Engineer: The target is a GyrI-like domain-containing protein from Actinomadura: MLAVSSLISRTTRLVIVDHGMFGFFDEGGRYPEVKTSDITWFAATNGEVLISAAQELVKPAMQFEHWDGEPDPPDAAAEREATFPFQVTHGTIGLNFIAAGSEPEVFRLPPGQYTVHLAAYHLTEVMQEVEGMYRQYDDYDNPNFTLRRDGLLGKELYIAQFWSRSA

The starting minibinder is: SRRDDPEGLKRAVRDVLARHGLGPGFIAHLMDKAITDLEEGRDFMLAALKFLEQAHRVTKDPEIKEELREIIDEYSN

Co-folded model of the target and the binder:
């Protein structure tokens, strides 16, 4: 029988984009802060990740996954992806909404050194839809604007997959 | 470089808003979001320029479009 990596746990949250960004961090850890000048579509240190989102009209989804080894590539191609080290000091990950606040304890995994694969999906499609809405409508009060906006909830999708580096 | 001048960019964006008398609407909203980012200094220049690019792509007013293009080009280098 072939051995493959298995998913241990998964959590998905809708995120607030503020100042064009959101992120996640090693709760209670000590880590260099991300410099916003270093951000392309994202930037990471050993305990903080900031993501430059495609738009701010609708909440993206952030999915966290813990795997027992390096996962296979997903069937769908990501528009953006990167792999980087990440320390989990106390076993919890928080979400960073910049000036809009934070959400603690959104994901749990054993303390340790991890490799993270971060991938982003549907960025172009969602950005084009949002810009089409800005061209078509004059304000937020139109019910058709609201229906289109709500239909995009969580469609901009980010997935962070964590597996131990050599615990 | 021009990425070191968030106050200059903020003034340029405010001047466009004032010259065209822009009231409530998505174009003005996008430009206001850029100004808000710039009030926090150069650390948010990337986010501000993204809002201005979006406003540039979305606006149907050719004068506003050209003015935004010029501003974005000046501050993206």
């Amino acid at each position: 029988m072939l051995a493959v990596s298995s998913l241990i746990s998964r959590t998905t949250r809708l995120v607030i984009v503020d100042h064009g960004m959101f992120g996640f961090f090693d709760e209670g850890g000590r880590y260099p802060e991300v410099k916003t000048s270093d951000i392309t579509w994202f930037a990471a240190t050993n305990g903080e990740v900031l993501i430059s989102a495609a738009q701010e009209l609708v909440k993206p989804a952030m999915q966290f996954e813990h795997w027992d080894g390096e996962p296979d590539p997903p069937d769908a191609a990501a528009e953006r992806e990167a792999t980087f080290p990440f320390q989990v000091t106390h076993g919890t990950i928080g979400l960073n909404f910049i000036a809009a606040g934070s959400e603690p304890e959104v994901f749990r995994l054993p303390p340790g050194q991890y490799t993270v694969h971060l991938a982003a999906y549907h960025l172009t499609e969602v950005m084009q839809e949002v810009e089409g809405m800005y061209r078509q409508y004059d304000d937020y009060d139109n019910p058709n604007f609201t229906l289109r906006r709500d239909g995009l909830l969580g469609k901009e999708l980010y997935i962070a997959q964590f597996w131990s580096r050599s615990a | 470089s021009r990425r070191d001048d968030p106050e200059g960019l903020k003034r340029a964006v405010r001047d466009v808003l004032a010259r065209h008398g822009l009231g409530p609407g998505f174009i003005a909203h996008l430009m206001d979001k850029a100004i808000t980012d710039l009030e926090e200094g150069r650390d948010f220049m990337l986010a501000a320029l993204k809002f201005l690019e979006q406003a540039h792509r979305v606006t149907k007013d050719p004068e506003i479009k050209e003015e935004l293009r010029e501003i974005i080009d000046e501050y993206s280098n």

Analyst: All structures and binding effects here are computational predictions, with no experimental measurements behind them.

Engineer: The first design is D37K/K50F. Binder D37 rests against target H19 and hydrogen-bonds to it, while binder K50 hydrogen-bonds to target S52 and the backbone of A53. What happens?

Analyst: It ranks far worse than the start, which remains the baseline. No reliable bound arrangement emerges. Phenylalanine cannot supply lysine's hydrogen bonds, and D37K reverses a charge, so either replacement could be responsible.

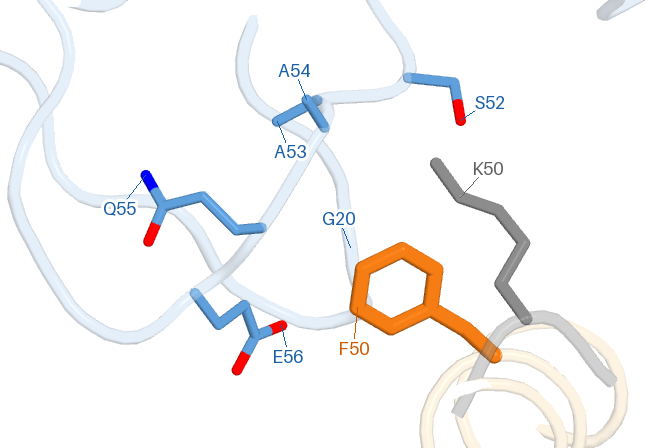
K50F near target S52, A53 and E56, with the old side chain gray, the new one orange and target residues blue. These views use one predicted model apiece and draw its polar contacts as dashes; the text goes by what most predictions agree on, which may be fewer bonds.

Engineer: What about D43I/R57Q? Binder D43, in a loop, has a backbone hydrogen bond with target T36. Binder R57 has one with target R135, plus a salt bridge to E131.

Analyst: This pair ranks worse, and its placement on the target is uncertain. Neutral glutamine cannot keep the salt bridge, a plausible cost, though I cannot separate that from the loop replacement.

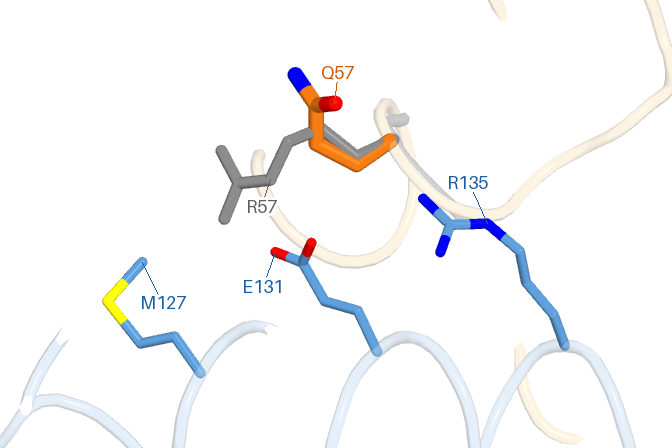
R57Q with target M127, E131 and R135.

Engineer: Q54, on the binder's third helix, lies against target E131 and Y134. How does Q54R fare?

Analyst: It is predicted to be damaging, with no dependable geometry to inspect. Arginine beside a glutamate might seem attractive, but its longer side chain may not fit the space glutamine occupies.

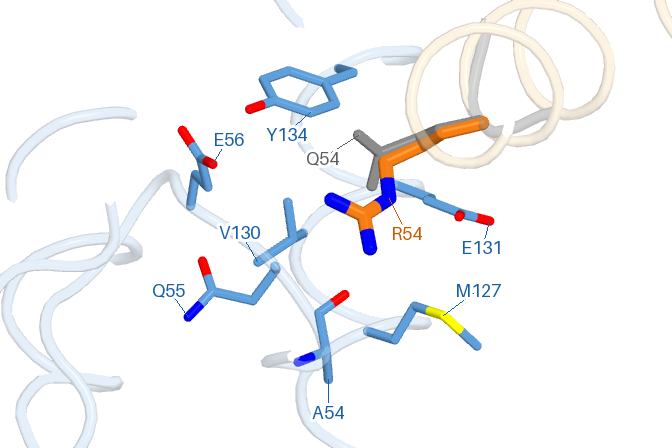
Q54R laid onto the earlier design's pose, near target E56, E131 and Y134.

Engineer: R14E/R42L changes the binder's first helix and a loop. Neither arginine has a lasting contact with the target. What is the result?

Analyst: The design ranks better and becomes the baseline. Neither new residue engages the target steadily, and binder D37 and E40 lose their hydrogen bonds to target H19. The contacts do not explain the gain, and neither replacement can be credited alone.

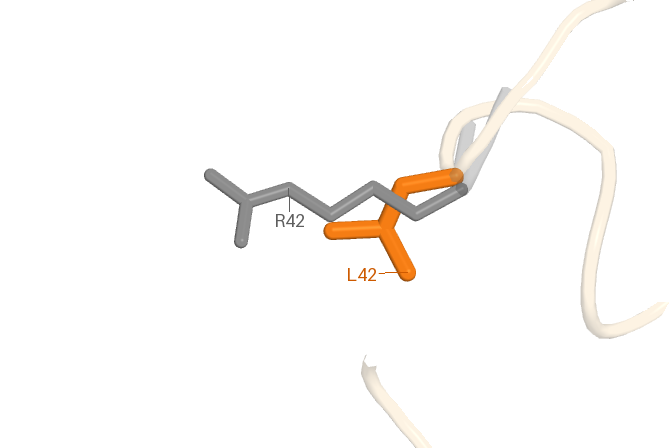
R42L, with no target residue close enough to draw.

Engineer: What does K50L do by itself? It replaces the binder lysine that bonds to target S52 and the A53 backbone.

Analyst: It ranks far worse than the baseline, and the binder cannot be placed with confidence. Leucine, like phenylalanine earlier, offers hydrocarbon but no side-chain hydrogen-bond donor. Both results suggest that this site depends on lysine's amino group.

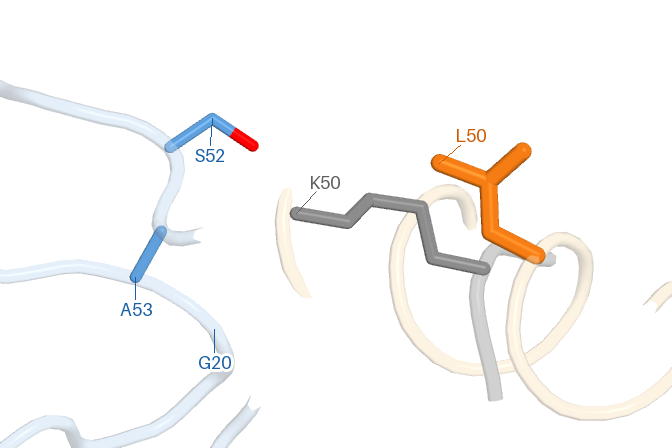
K50L laid onto the earlier design's pose, beside target G20, S52 and A53.

Engineer: L30, on the binder's second helix, leans on target Y134. And if it becomes alanine, L30A?

Analyst: That is predicted to be severely damaging. The new contacts are uncertain, but alanine is probably too short to cover the tyrosine ring as leucine does.

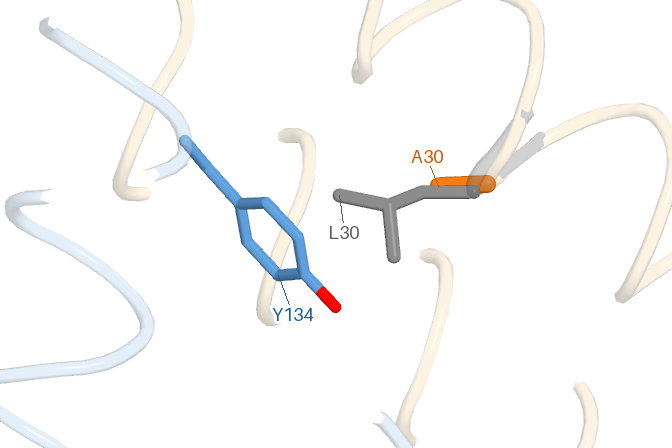
L30A beside target Y134.

Engineer: Binder F51 sits against E56, in a target loop. How does F51H compare?

Analyst: It ranks better and joins the baseline. H51 still lies against target E56 and now hydrogen-bonds to it. Elsewhere, binder K33 settles against E56, binder R57 against target E131, and binder D37 regains its hydrogen bond to target H19. A ring that can donate a hydrogen bond likely suits the carboxylate better than a nonpolar one.

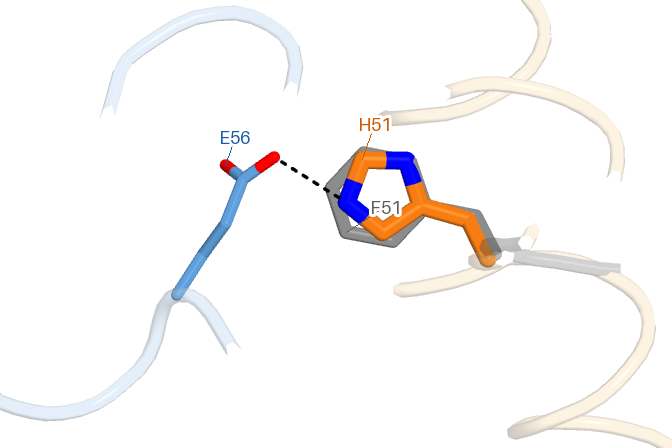
F51H beside target E56.

Engineer: Consider F26Y/L46N. Binder F26 nestles among target Y134, Y137, D138, D139, Y140 and F145, and binder L46 meets target I39.

Analyst: The combination ranks worse. Y26 keeps target Y134, Y140 and F145 but loses Y137, D138 and D139, while N46 only grazes target T36 and I39. The added hydroxyl may shift the ring, and polar asparagine is probably a poor partner for isoleucine. Either could account for the decline.

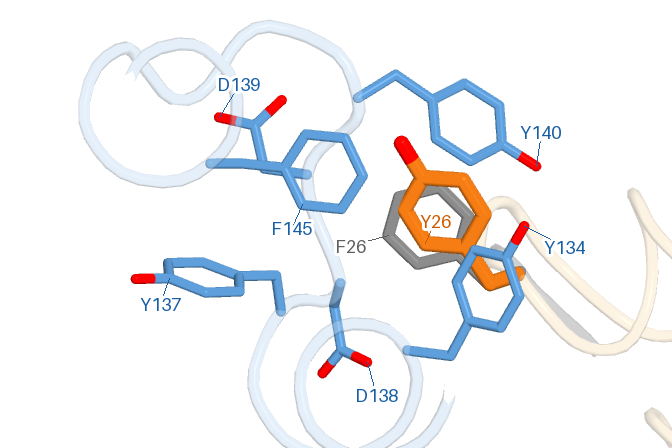
F26Y among target Y134, Y137, D138, D139, Y140 and F145.

Engineer: In the baseline, binder L42 just brushes target T36, and L46 still contacts target I39. What comes of L42M/L46H?

Analyst: It ranks far worse, without a trustworthy pose. Both designs that make position 46 more polar lose ground, which hints at a need for a hydrophobic side chain there. Each carries another replacement, however, so the cause remains open.

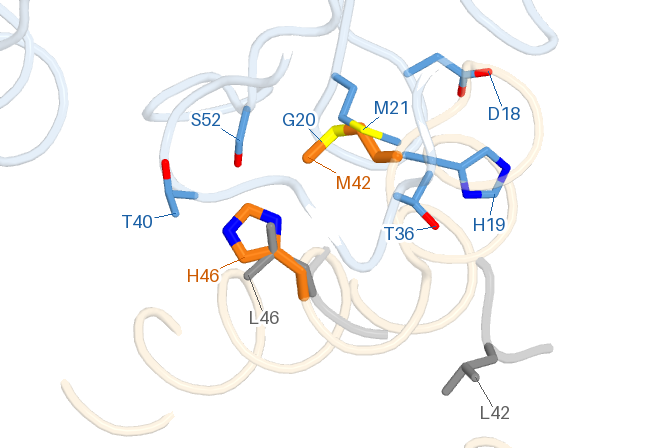
L42M/L46H laid onto the earlier design's pose, near target H19, M21, T36 and T40.

Engineer: How about D43P/H51K? Binder D43 has its backbone hydrogen bond with target T36, and H51 touches and hydrogen-bonds to target E56.

Analyst: Together they are predicted to be advantageous, and both enter the baseline. P43 keeps the backbone bond and also rests on target T36, while K51 forms a salt bridge with E56. Binder K33 loses its close fit against E56, and binder D37 now lies near that like charge. Proline may steady the loop and lysine may complement the acid, but their separate contributions are unknown.

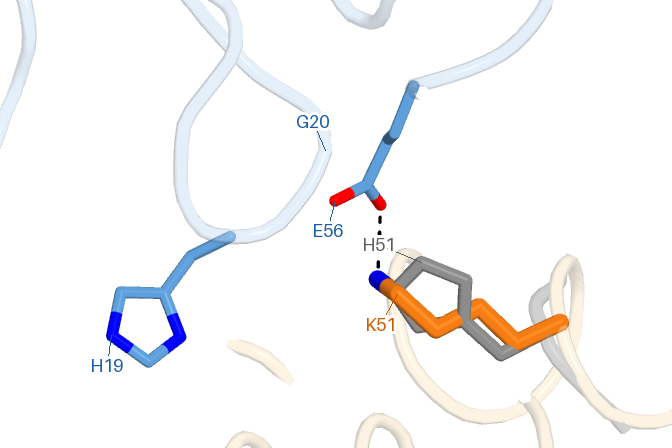
H51K with target H19, G20 and E56.

Engineer: I72, on the binder's fourth helix, makes no consistent target contact. What does I72V do?

Analyst: It is predicted to be tolerated, ranking about the same, so the baseline stays. Valine is also off the interface, where losing a methyl group seems to matter little.

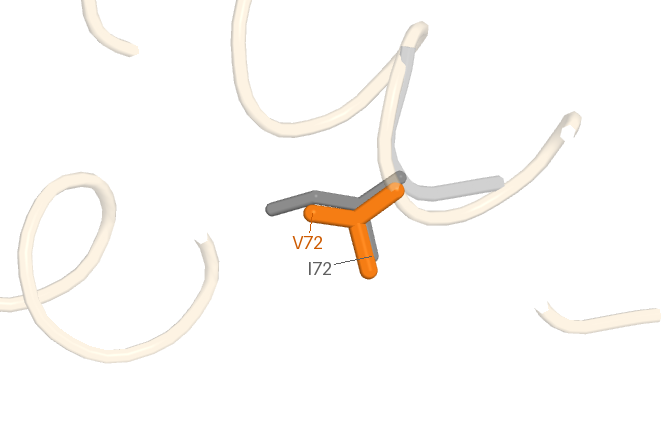
I72V, with no target residue near enough to show.

Engineer: The binder's own T36, on its second helix, only grazes target H19. What about T36D?

Analyst: The ranking is essentially unchanged, and the replacement is not kept. Aspartate touches H19 just as lightly, probably too lightly for the added charge to count.

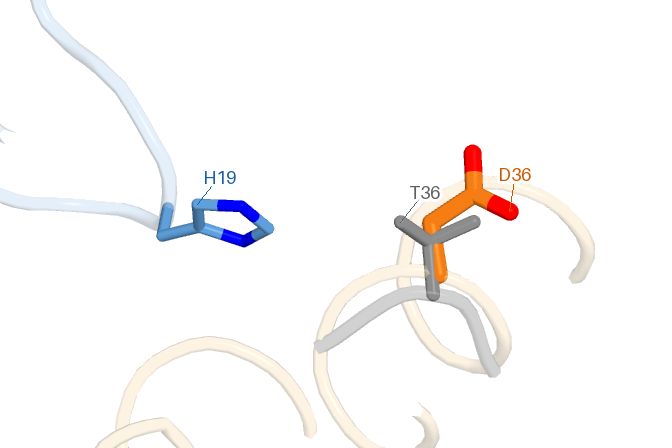
Binder T36D beside target H19.

Engineer: And T36D/I71L? That pairs the same binder position at the edge of target H19 with binder I71, which has no stable target contact.

Analyst: It ranks about level with the baseline, which stands. D36 again brushes H19, and L71 finds no steady partner on the target. Exchanging similar hydrophobic residues in the fourth helix appears to be accommodated.

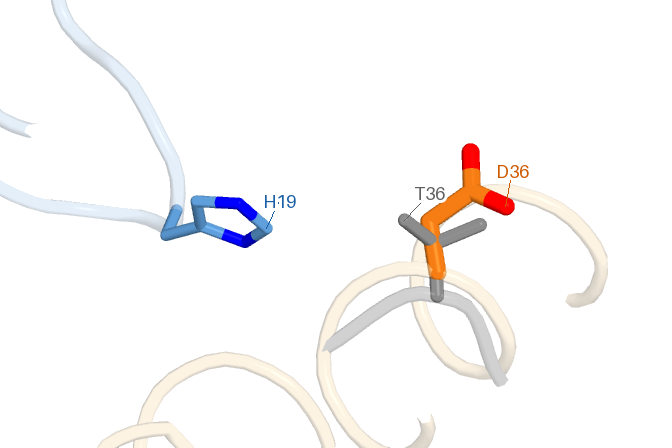
Binder T36D from the T36D/I71L design, with target H19.

Engineer: E7A/I72V alters the binder's first and fourth helices, at positions with no regular target contact. How does it rank?

Analyst: About the same, and neither replacement is carried forward. A7 and V72 remain outside the interface, which likely explains the indifference.

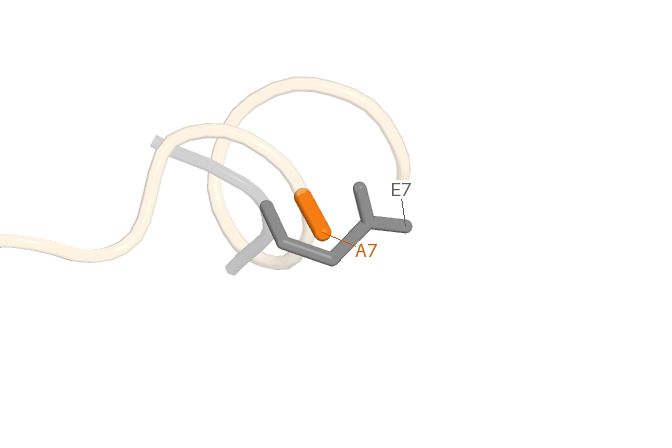
E7A, with no target residue within drawing range.

Engineer: What about T36D/I72V, combining the binder threonine that skims target H19 with the isoleucine off the interface?

Analyst: The pair is predicted to be tolerated, as each is alone, and the baseline is unchanged. D36 keeps only a faint contact with H19, and V72 gains no lasting one.

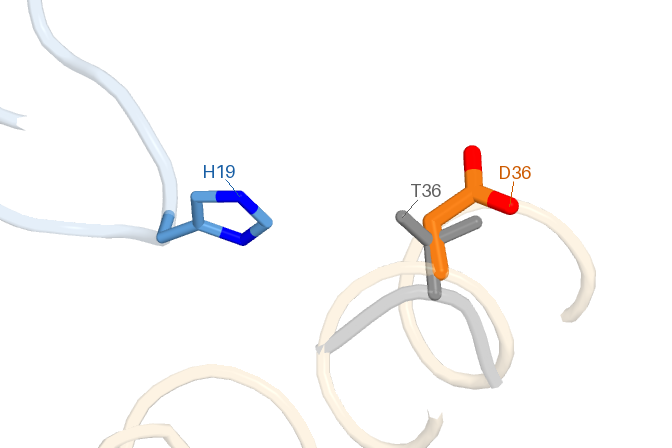
Binder T36D from the T36D/I72V design, with target H19.

Engineer: Q54N shortens the binder glutamine that lies against target E131 and Y134. What follows?

Analyst: It ranks far worse. N54 still touches Y134 but no longer reaches E131. The amide is retained, so length is the likely issue. Since the longer arginine also ranks worse, glutamine's size may be a close match for this spot.

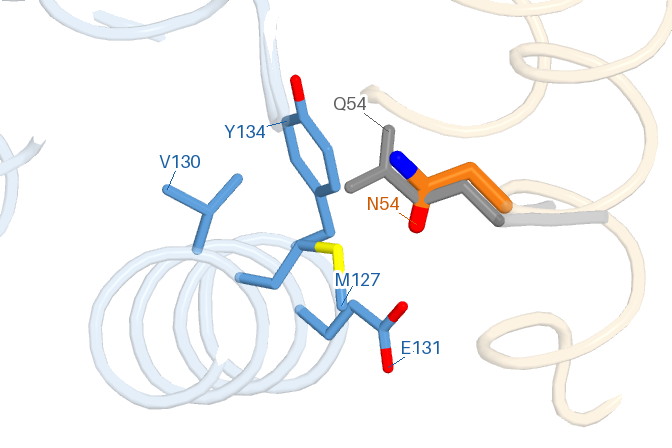
Q54N with target M127, V130, E131 and Y134.

Engineer: Which design is best overall?

Analyst: The one carrying R14E/R42L/D43P/F51K. It ranks far better than the start, and its interface is predicted with confidence. Its sequence is: SRRDDPEGLKRAVEDVLARHGLGPGFIAHLMDKAITDLEEGLPFMLAALKKLEQAHRVTKDPEIKEELREIIDEYSN

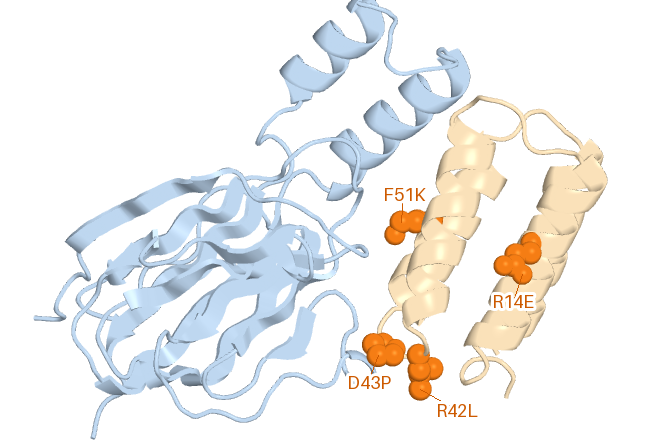
The whole final complex, with the target pale blue, the binder pale orange and side chains that differ from the start as orange spheres.

Engineer: What does this target want from a binder?

Analyst: The predictions favor hydrophobic cover for the region around target Y134, Y140 and F145: phenylalanine at binder position 26 and leucine at 30, with binder H29 hydrogen-bonding to Y140. Binder F44 covers target H19, M21 and I98, A47 meets target H19, and L46 meets target I39.

Among polar contacts, they favor lysine at 50 for target S52 and the A53 backbone, and a hydrogen-bond donor or positive charge at 51 for target E56. Glutamine is preferred at 54, against target E131 and Y134. Along that same target helix, binder R57 supplies a salt bridge to E131, V58 adds nonpolar contact, and K60 bonds to the R135 backbone. Proline at 43 fits against target T36, though it appears only alongside another replacement. The roles of binder positions 29, 44, 47, 58 and 60 rest on modelled contacts alone.

The clearest things to avoid are a nonpolar residue at 50, trimming 30 to alanine, and asparagine or arginine at 54. Paired replacements also caution, less firmly, against tyrosine at 26, polar residues at 46 and removing the charge at 57. The replacements tried at binder positions 7, 36, 71 and 72 are predicted to make little difference.